Side-chain replacements in a minibinder directed at a DUF721 domain-containing protein

The surface covered by the binder lies near the start of the target sequence, which comes from a DUF721 domain-containing protein of an Actinomycetota bacterium. It comprises an N-terminal loop and the helical segments that follow, where leucines, an isoleucine and a tyrosine form a hydrophobic patch bordered by polar and charged side chains.

Target sequence: MEMLGQTLKETLEKIGLEITYEVNLLQTKWEEVVGKNAAKNSRPMTIKNRILIVETSSPAWSHRLTMMKKEILDKAIVGEEKLKDVRFTASLPTKKAINS

Starting sequence of the 88-residue minibinder: HNFSPRERRRRIRYNRLAIRTIKILMRQLRREYRRYMRAARRREEENGDAAAEIAEEAKAYKKRYKQQMHALKNLRRSARRKLFDALN

Here is the predicted structure of the unmutated complex.
């Protein structure tokens, strides 16, 4: 069975958008990957060396999602090349006092 | 913003190419999707005993199509924004 969009990777890579596309795709399907509550408290931000970097709303969420790493990697399908790993880091909230 | 003239020209050229390329990819993805769905409908009609399974596969395929199309639209929107910024 042919996978939808199998030829997109090469073309997007040629114009430097393949990683950005994969991140956007994961963001679009993130609730499917981690579940509703976790999706409200986390967001895929970038992929570096096939490692997905996910920001979370708190250290507690980072810990919870790290314990689910295997399930997340199995569901985070963005193309033929699998992600090697996923890492979670709690980001500091953006505050109005940092408006410069 | 603070782009040198050389950097501005590079950003304009790149984002115009990106927008055109993304549009081509969206068209290709749509053609792939339509081809699959026509074939799935024929398989469903020809294989009554397996019709429910075929319909579930088509539903999953449609979901993947919508997800990939949405991601491409986000890329196009970003490229359009960057092009606008470089032109102004």
């Amino acid at each position: 069975m042919e996978m939808l969009g199998q030829t997109l990777k090469e073309t997007l890579e040629k114009i430097g958008l393949e990683i950005t596309y994969e991140v956007n795709l994961l963001q679009t399907k993130w609730e499917e990957v981690v579940g509703k509550n976790a999706a409200k408290n986390s967001r895929p931000m970038t992929i570096k060396n096939r490692i997905l970097i996910v920001e979370t709303s708190s250290p507690a969420w980072s810990h919870r999602l790290t314990m689910m790493k295997k399930e997340i990697l199995d569901k985070a399908i963005v193309g033929e090349e699998k992600l090697k790993d996923v890492r979670f880091t709690a980001s500091l909230p953006t505050k109005k006092a940092i408006n410069s | 913003h603070n782009f040198s003239p050389r950097e501005r020209r590079r950003r304009i050229r790149y984002n115009r190419l990106a927008i055109r390329t993304i549009k081509i990819l969206m068209r290709q993805l749509r053609r792939e999707y339509r081809r699959y769905m026509r074939a799935a409908r024929r398989r469903e009609e020809e294989n009554g005993d397996a019709a429910a399974e075929i319909a579930e596969e088509a539903k999953a395929y449609k979901k993947r199509y919508k997800q990939q199309m949405h991601a491409l639209k986000n890329l196009r929107r970003s490229a359009r924004r960057k092009l606008f910024d470089a032109l102004n």

All structures and outcomes are computed rather than measured, with each effect obtained by comparing predicted interfaces.

The starting binder presents two helices to the target. On the first, Tyr14 and Thr21 meet target Ile15, Leu25 rests against target Leu8, Thr11 and Leu12, and Leu29 and Glu32 contact target Leu4. On the second, Tyr61 and Gln68 also reach target Leu4, while Ala71, Leu72 and Leu75 gather around target Tyr21. Binder Lys63, Gln67 and His70 face the polar edge formed by target Thr28 and Glu32. Each candidate is made from, and compared with, the best design so far, termed the template.

The first candidate combines p.Arg77Ala and p.Ser78Gln in the second helix, where neither original residue has a persistent contact with the target. As a result of the pair, predicted affinity is gained, and this candidate becomes the template. Ala77 remains without a stable partner, whereas Gln78 forms a hydrogen bond with target Asn24. The longer glutamine plausibly spans a gap that serine cannot, although the contributions of the two replacements cannot be separated.

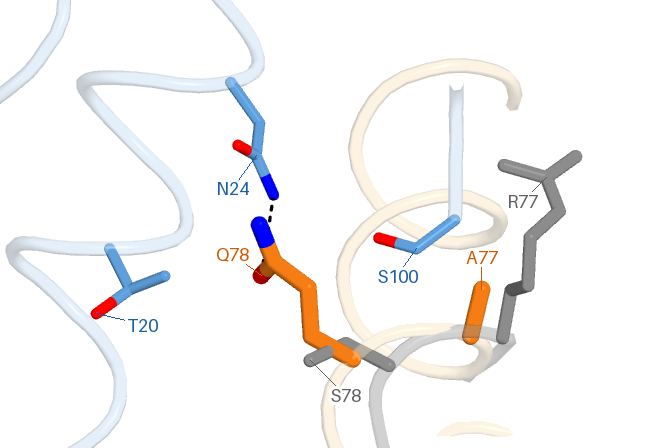
Replacements p.Arg77Ala and p.Ser78Gln near target Thr20 and Asn24, with old side chains in gray, new ones in orange and target residues in blue. The close-ups each come from a single predicted structure, whose polar contacts are dashed; only those that persist from model to model count as bonds in the text.

Replacement p.Leu29Ile alters a first-helix leucine that lies against target Leu4. Due to this change, the modelled interaction is severely undermined, and the template is retained. No reliable placement of the binder emerges, so new contacts cannot be assigned. Isoleucine has the same size as leucine but branches at the β-carbon, next to the backbone, which may suit the helix or its local packing less well.

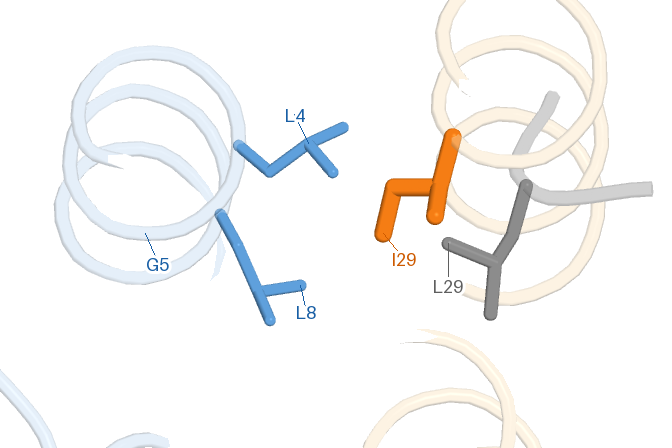
Replacement p.Leu29Ile with target Leu4, Gly5 and Leu8.

Replacement p.Tyr65Phe removes the hydroxyl from a second-helix tyrosine that contacts target Leu4 in the template. The predicted affinity conferred by phenylalanine trails far behind that of the template. The arrangement of the complex becomes uncertain. Since the ring is preserved, a polar role for the hydroxyl is possible, but the contact with Leu4 does not by itself explain the loss.

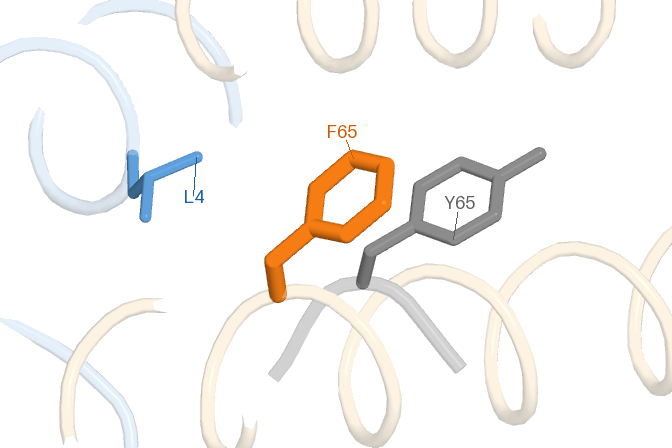
Replacement p.Tyr65Phe beside target Leu4.

In p.Gln68Phe, an aromatic ring replaces a second-helix glutamine that both leans on target Leu4 and hydrogen-bonds to its backbone. In the prediction, this mutant looks like a large step backward. It has no well-defined binding mode. Phenylalanine cannot supply the side-chain hydrogen bond, and its rigid bulk may be difficult to accommodate beside the target loop.

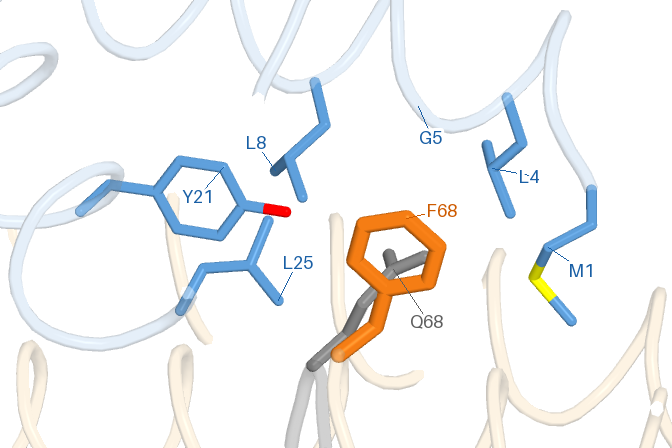
Replacement p.Gln68Phe among target Leu4, Gly5, Leu8, Tyr21 and Leu25.

Here p.Ile24Arg is examined, at a first-helix position with no lasting target contact. Predicted binding is enhanced, and the replacement joins Ala77 and Gln78 in the template. Arg24 only grazes target Thr11, which seems too little to account for the gain. A charged residue with a good helix propensity may simply suit the rim of the interface better than a hydrophobic, β-branched one.

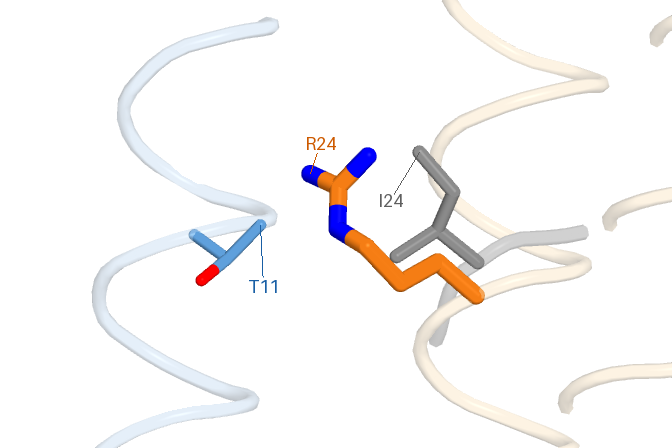
Replacement p.Ile24Arg beside target Thr11.

Replacement p.Leu29Phe enlarges the first-helix residue that rests on target Leu4. As a result, predicted affinity is neither clearly gained nor lost, and the template keeps leucine. Phe29 maintains the contact with Leu4, and binder Gln68 acquires a hydrogen bond to target Tyr21. The site appears to have room for a ring, although neither the extra bulk nor the new bond yields a net advantage.

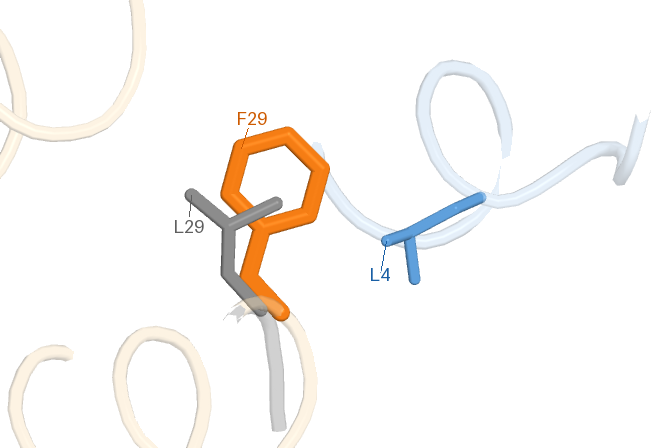
Replacement p.Leu29Phe beside target Leu4.

Replacement p.Leu29Glu introduces a negative charge in place of the same hydrophobic neighbor of target Leu4. The modelled interaction is essentially undisturbed, and the template is unchanged. Glu29 settles against target Leu8, perhaps using its methylene groups. Tolerance of both phenylalanine and glutamate, but not isoleucine, suggests that branching near the backbone matters more here than hydrophobicity.

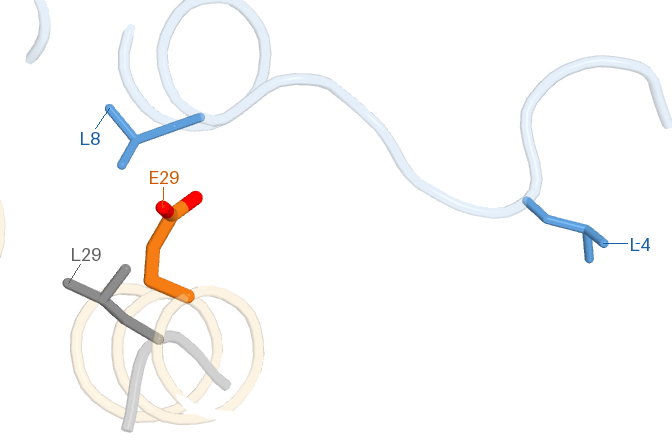
Replacement p.Leu29Glu with target Leu4 and Leu8.

Replacement p.Gln68Met acts on a glutamine that, in the present template, only brushes target Tyr21 and Leu25. The computed affinity with methionine falls far below that of the template. Met68 makes glancing contacts with target Gly5, Leu8, Tyr21 and Leu25, and binder Asn74 loses its packing against target Asn24. Because methionine resembles glutamine in length and flexibility, the result points to a need for the polar amide.

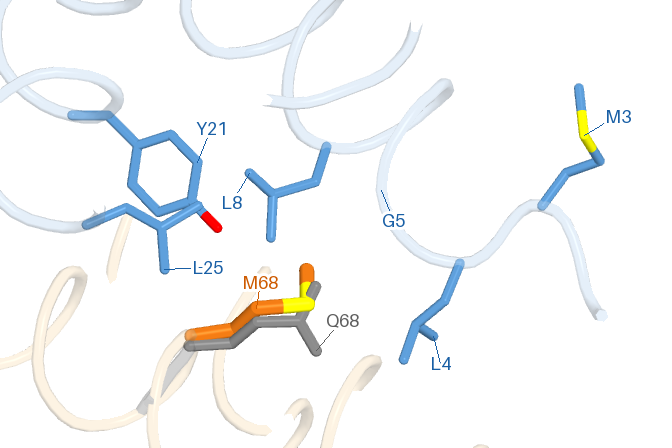
Replacement p.Gln68Met among target Gly5, Leu8, Tyr21 and Leu25.

Replacement p.Glu32Lys reverses the charge of a first-helix binder residue that sits against target Leu4. By prediction, the mutant looks about as good as the template, and it is not carried forward. Lys32 lies along target Met3 and hydrogen-bonds to its backbone. One loop contact apparently compensates for another, so a long side chain of either charge can serve.

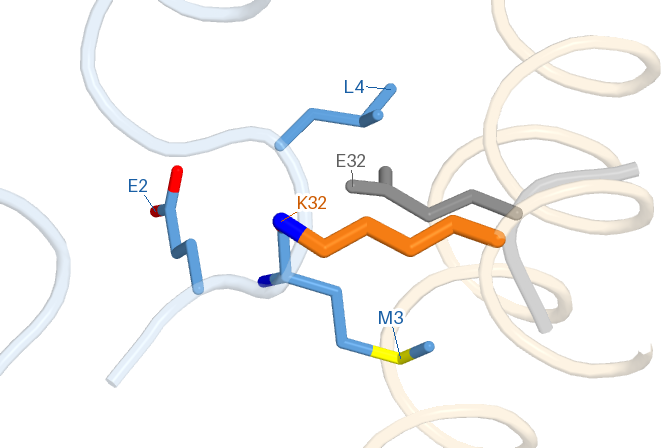
Replacement p.Glu32Lys with target Glu2, Met3 and Leu4.

Here p.Gln28Glu and p.Asn74Ala are examined together. Binder Gln28, in the first helix, has no regular target partner, while Asn74, in the second, contacts target Asn24. Predicted binding is greatly diminished by the pair. No dependable model of the complex results. The cause could be the loss of packing at Asn24, the added negative charge, or both, and neither replacement is tested alone.

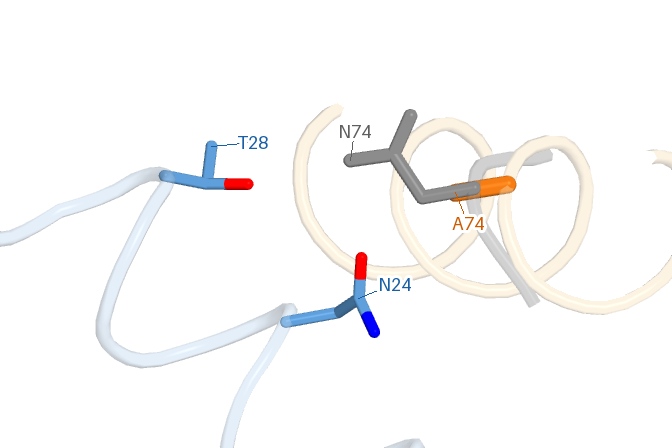
Replacement p.Asn74Ala with target Asn24 and Thr28.

Replacement p.Leu25Ile reshapes the first-helix binder leucine that nests among target Leu8, Thr11 and Leu12. As a result, much of the predicted affinity is lost. The binder can no longer be positioned with confidence. With size and hydrophobicity nearly unchanged, the likely explanation is shape, since the forked tip of leucine may fit between these target side chains in a way that isoleucine cannot reproduce.

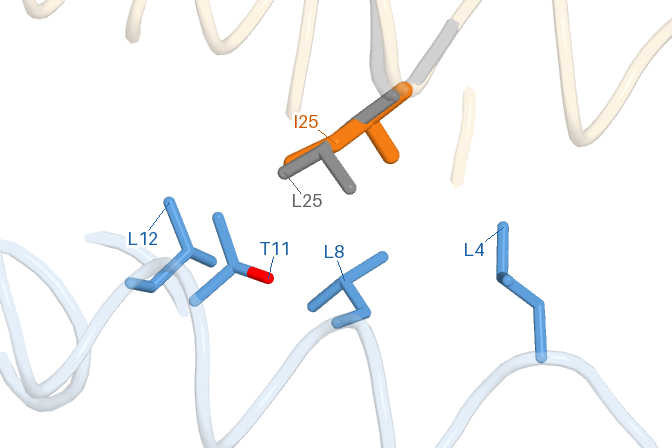
Replacement p.Leu25Ile, superimposed on the template pose, with target Leu4, Leu8, Thr11 and Leu12.

Replacement p.Ala71Val adds bulk to a small second-helix residue set against target Tyr21, Asn24 and Leu25. The predicted strength of the interaction is largely undisturbed, and alanine stays in the template. Val71 keeps the same partners, but contacts shift elsewhere. Binder Leu17, Gln28 and Leu29 gain packing against target Ile15, Leu4 and Met3, respectively, while binder Gln67 releases target Thr28 and Glu32, and binder Asn74 releases target Asn24. Valine seems to be accommodated by an adjustment in which gains on the first helix offset losses on the second.

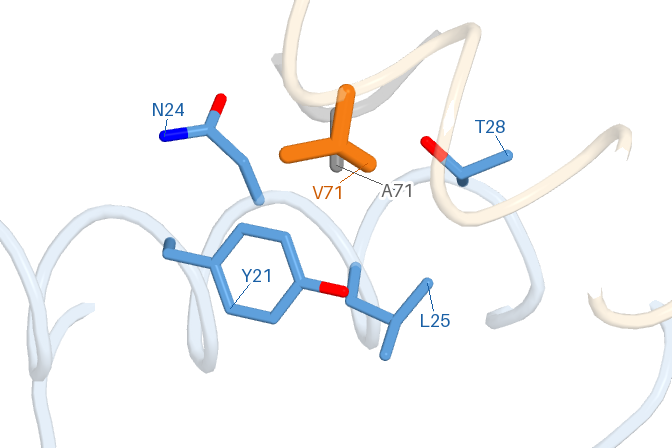
Replacement p.Ala71Val among target Tyr21, Asn24, Leu25 and Thr28.

Replacement p.Leu72Ile concerns a second-helix leucine that bridges target Leu8 and Tyr21. The affinity expected with isoleucine trails that of the template by a wide margin. The prediction does not settle on a credible bound arrangement. Moving the branch toward the backbone may prevent the side chain from reaching both partners, and may also make the helix less favorable.

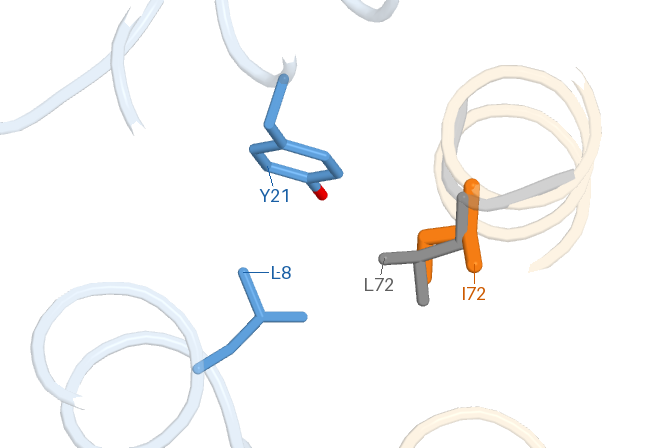
Replacement p.Leu72Ile, superimposed on the template pose, with target Leu8 and Tyr21.

Replacement p.Leu72Lys puts an unbranched, positively charged side chain in place of the same bridge between target Leu8 and Tyr21. In the model, this mutant looks like a major setback. Its placement is too uncertain for contacts to be read. Lysine is comfortable in helices, so the penalty more probably arises from bringing a charge into a hydrophobic site. Taken together, the two variants suggest that both the shape and the nonpolar character of Leu72 matter.

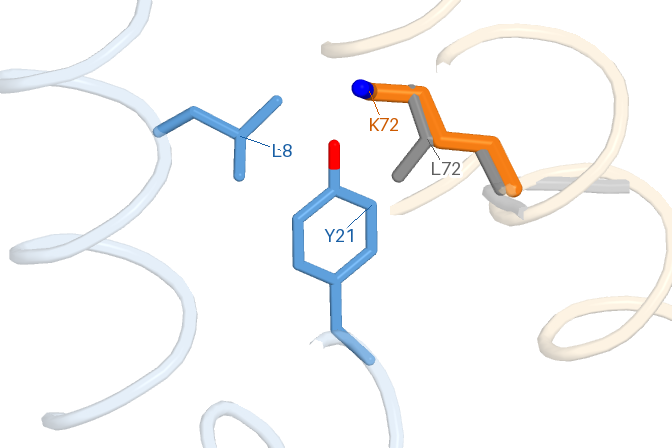
Replacement p.Leu72Lys, superimposed on the template pose, with target Leu8 and Tyr21.

Here p.Tyr61Leu is examined. This second-helix tyrosine touches target Leu4 in the starting design but has no consistent target contact in the present template. Predicted binding is sharply diminished. Leu61 likewise lacks a stable partner, so the contacts do not explain the result. A role for tyrosine in supporting the binder's own helices is conceivable but unproven.

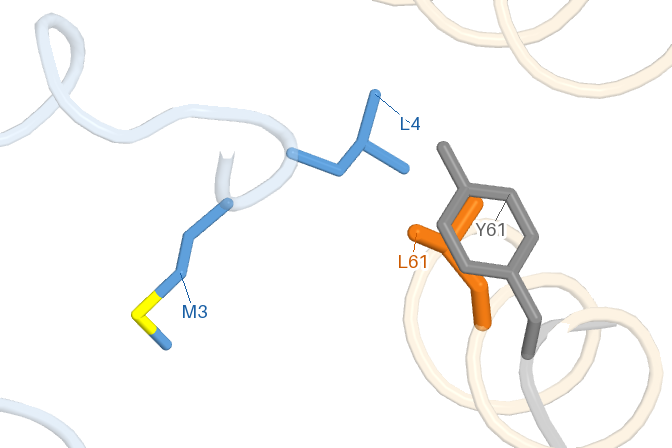
Replacement p.Tyr61Leu with target Met3 and Leu4.

Replacement p.Gln68Ala shortens the glutamine that lightly touches target Tyr21 and Leu25. As a result, predicted affinity drops steeply. No trustworthy bound structure is obtained. Larger, similarly sized and smaller nonpolar residues all fare poorly here, which implicates their shared lack of an amide. The glutamine hydrogen-bonds to the target Leu4 backbone or to target Tyr21 in other models, although its faint contacts in this template leave that explanation tentative.

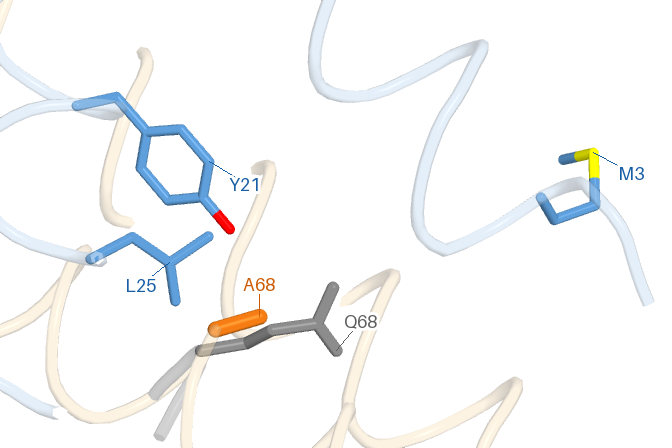
Replacement p.Gln68Ala with target Met3, Tyr21 and Leu25.

Replacements p.Tyr14Glu and p.Ala18Gly are combined in the first helix. Binder Tyr14 rests on target Ile15 and hydrogen-bonds to its backbone, while binder Ala18 skims target Ile15 and Leu17. The modelled strength of the interaction is little disturbed by the pair, and the template stands. Glu14 has no persistent contact, Gly18 stays marginally in touch with the same partners, and binder Glu32 loses its packing against target Leu4. The Tyr14 contacts therefore appear dispensable, at least in this combination.

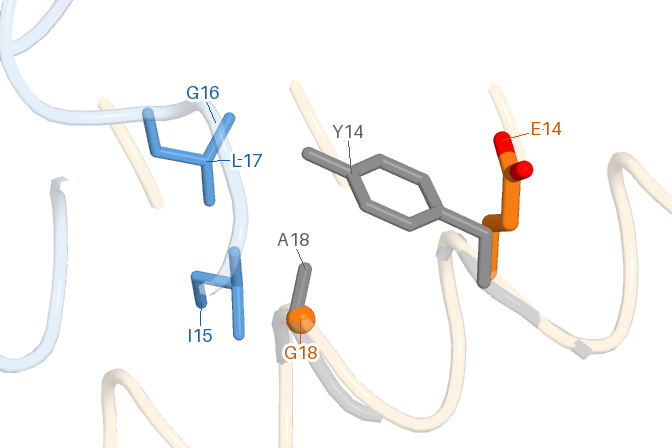
Replacements p.Tyr14Glu and p.Ala18Gly with target Ile15, Gly16 and Leu17.

Replacement p.Gln67Asp substitutes a short acidic residue for a second-helix glutamine that contacts target Thr28 and hydrogen-bonds to target Glu32. The predicted affinity conferred by aspartate exceeds that of the template, and the replacement is adopted. Asp67 lies against target Thr28 and Lys29, giving up the hydrogen bond and placing its charge near the similarly negative target Glu32. Attraction to Lys29 may outweigh that repulsion, although no salt bridge between Asp67 and Lys29 is seen.

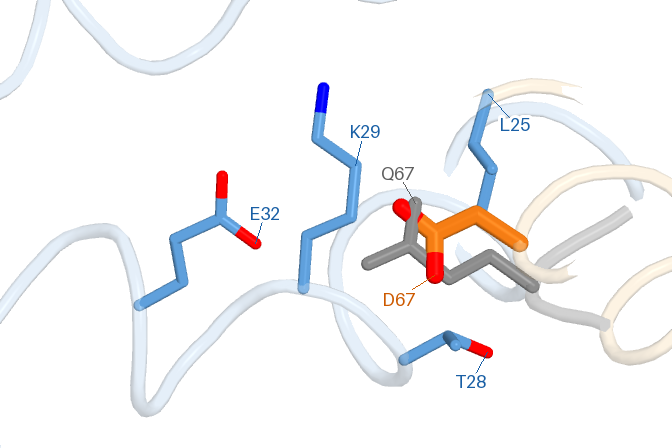
Replacement p.Gln67Asp with target Leu25, Thr28, Lys29 and Glu32.

The best design overall carries p.Ile24Arg, p.Gln67Asp, p.Arg77Ala and p.Ser78Gln. Its predicted binding is far better than that of the starting design, and its interface is modelled with confidence.

Final sequence: HNFSPRERRRRIRYNRLAIRTIKRLMRQLRREYRRYMRAARRREEENGDAAAEIAEEAKAYKKRYKDQMHALKNLRAQARRKLFDALN

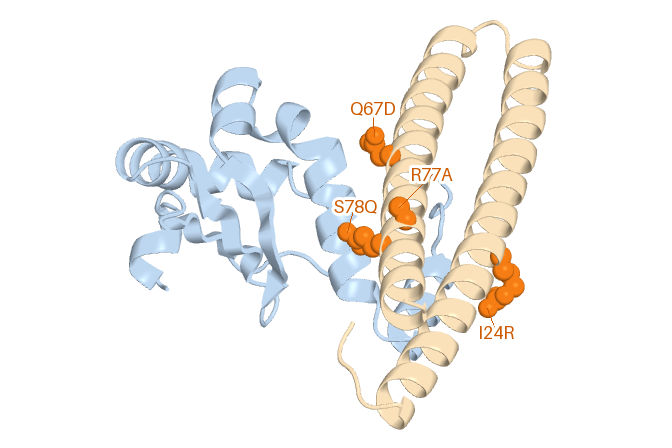
The whole final complex, with the target in pale blue, the binder in pale orange and side chains that differ from the start as orange spheres.

For this target, the predictions favor a leucine-rich center, with binder Leu25 against target Leu8, Thr11 and Leu12, and binder Leu72 across target Leu8 and Tyr21. They also favor retaining the amide of binder Gln68 and the tyrosines at positions 61 and 65, near the target's N-terminal loop. Binder Thr21, His70 and Leu75 add packing, and Lys63 forms a salt bridge with target Glu32, although these positions are not varied.

The predicted gains lie around this center, with arginine at binder position 24, aspartate at 67 beside target Lys29, and alanine at 77 together with a glutamine at 78 that reaches target Asn24. There is latitude for phenylalanine or glutamate at 29, lysine at 32, valine at 71, and glutamate at 14 paired with glycine at 18. The predictions argue against isoleucine at 25, 29 or 72, lysine at 72, nonpolar residues at 68, leucine at 61, phenylalanine at 65, and glutamate at 28 combined with alanine at 74. On this surface, even a chemically conservative replacement can carry a large predicted cost when it moves a branch point or removes a polar group.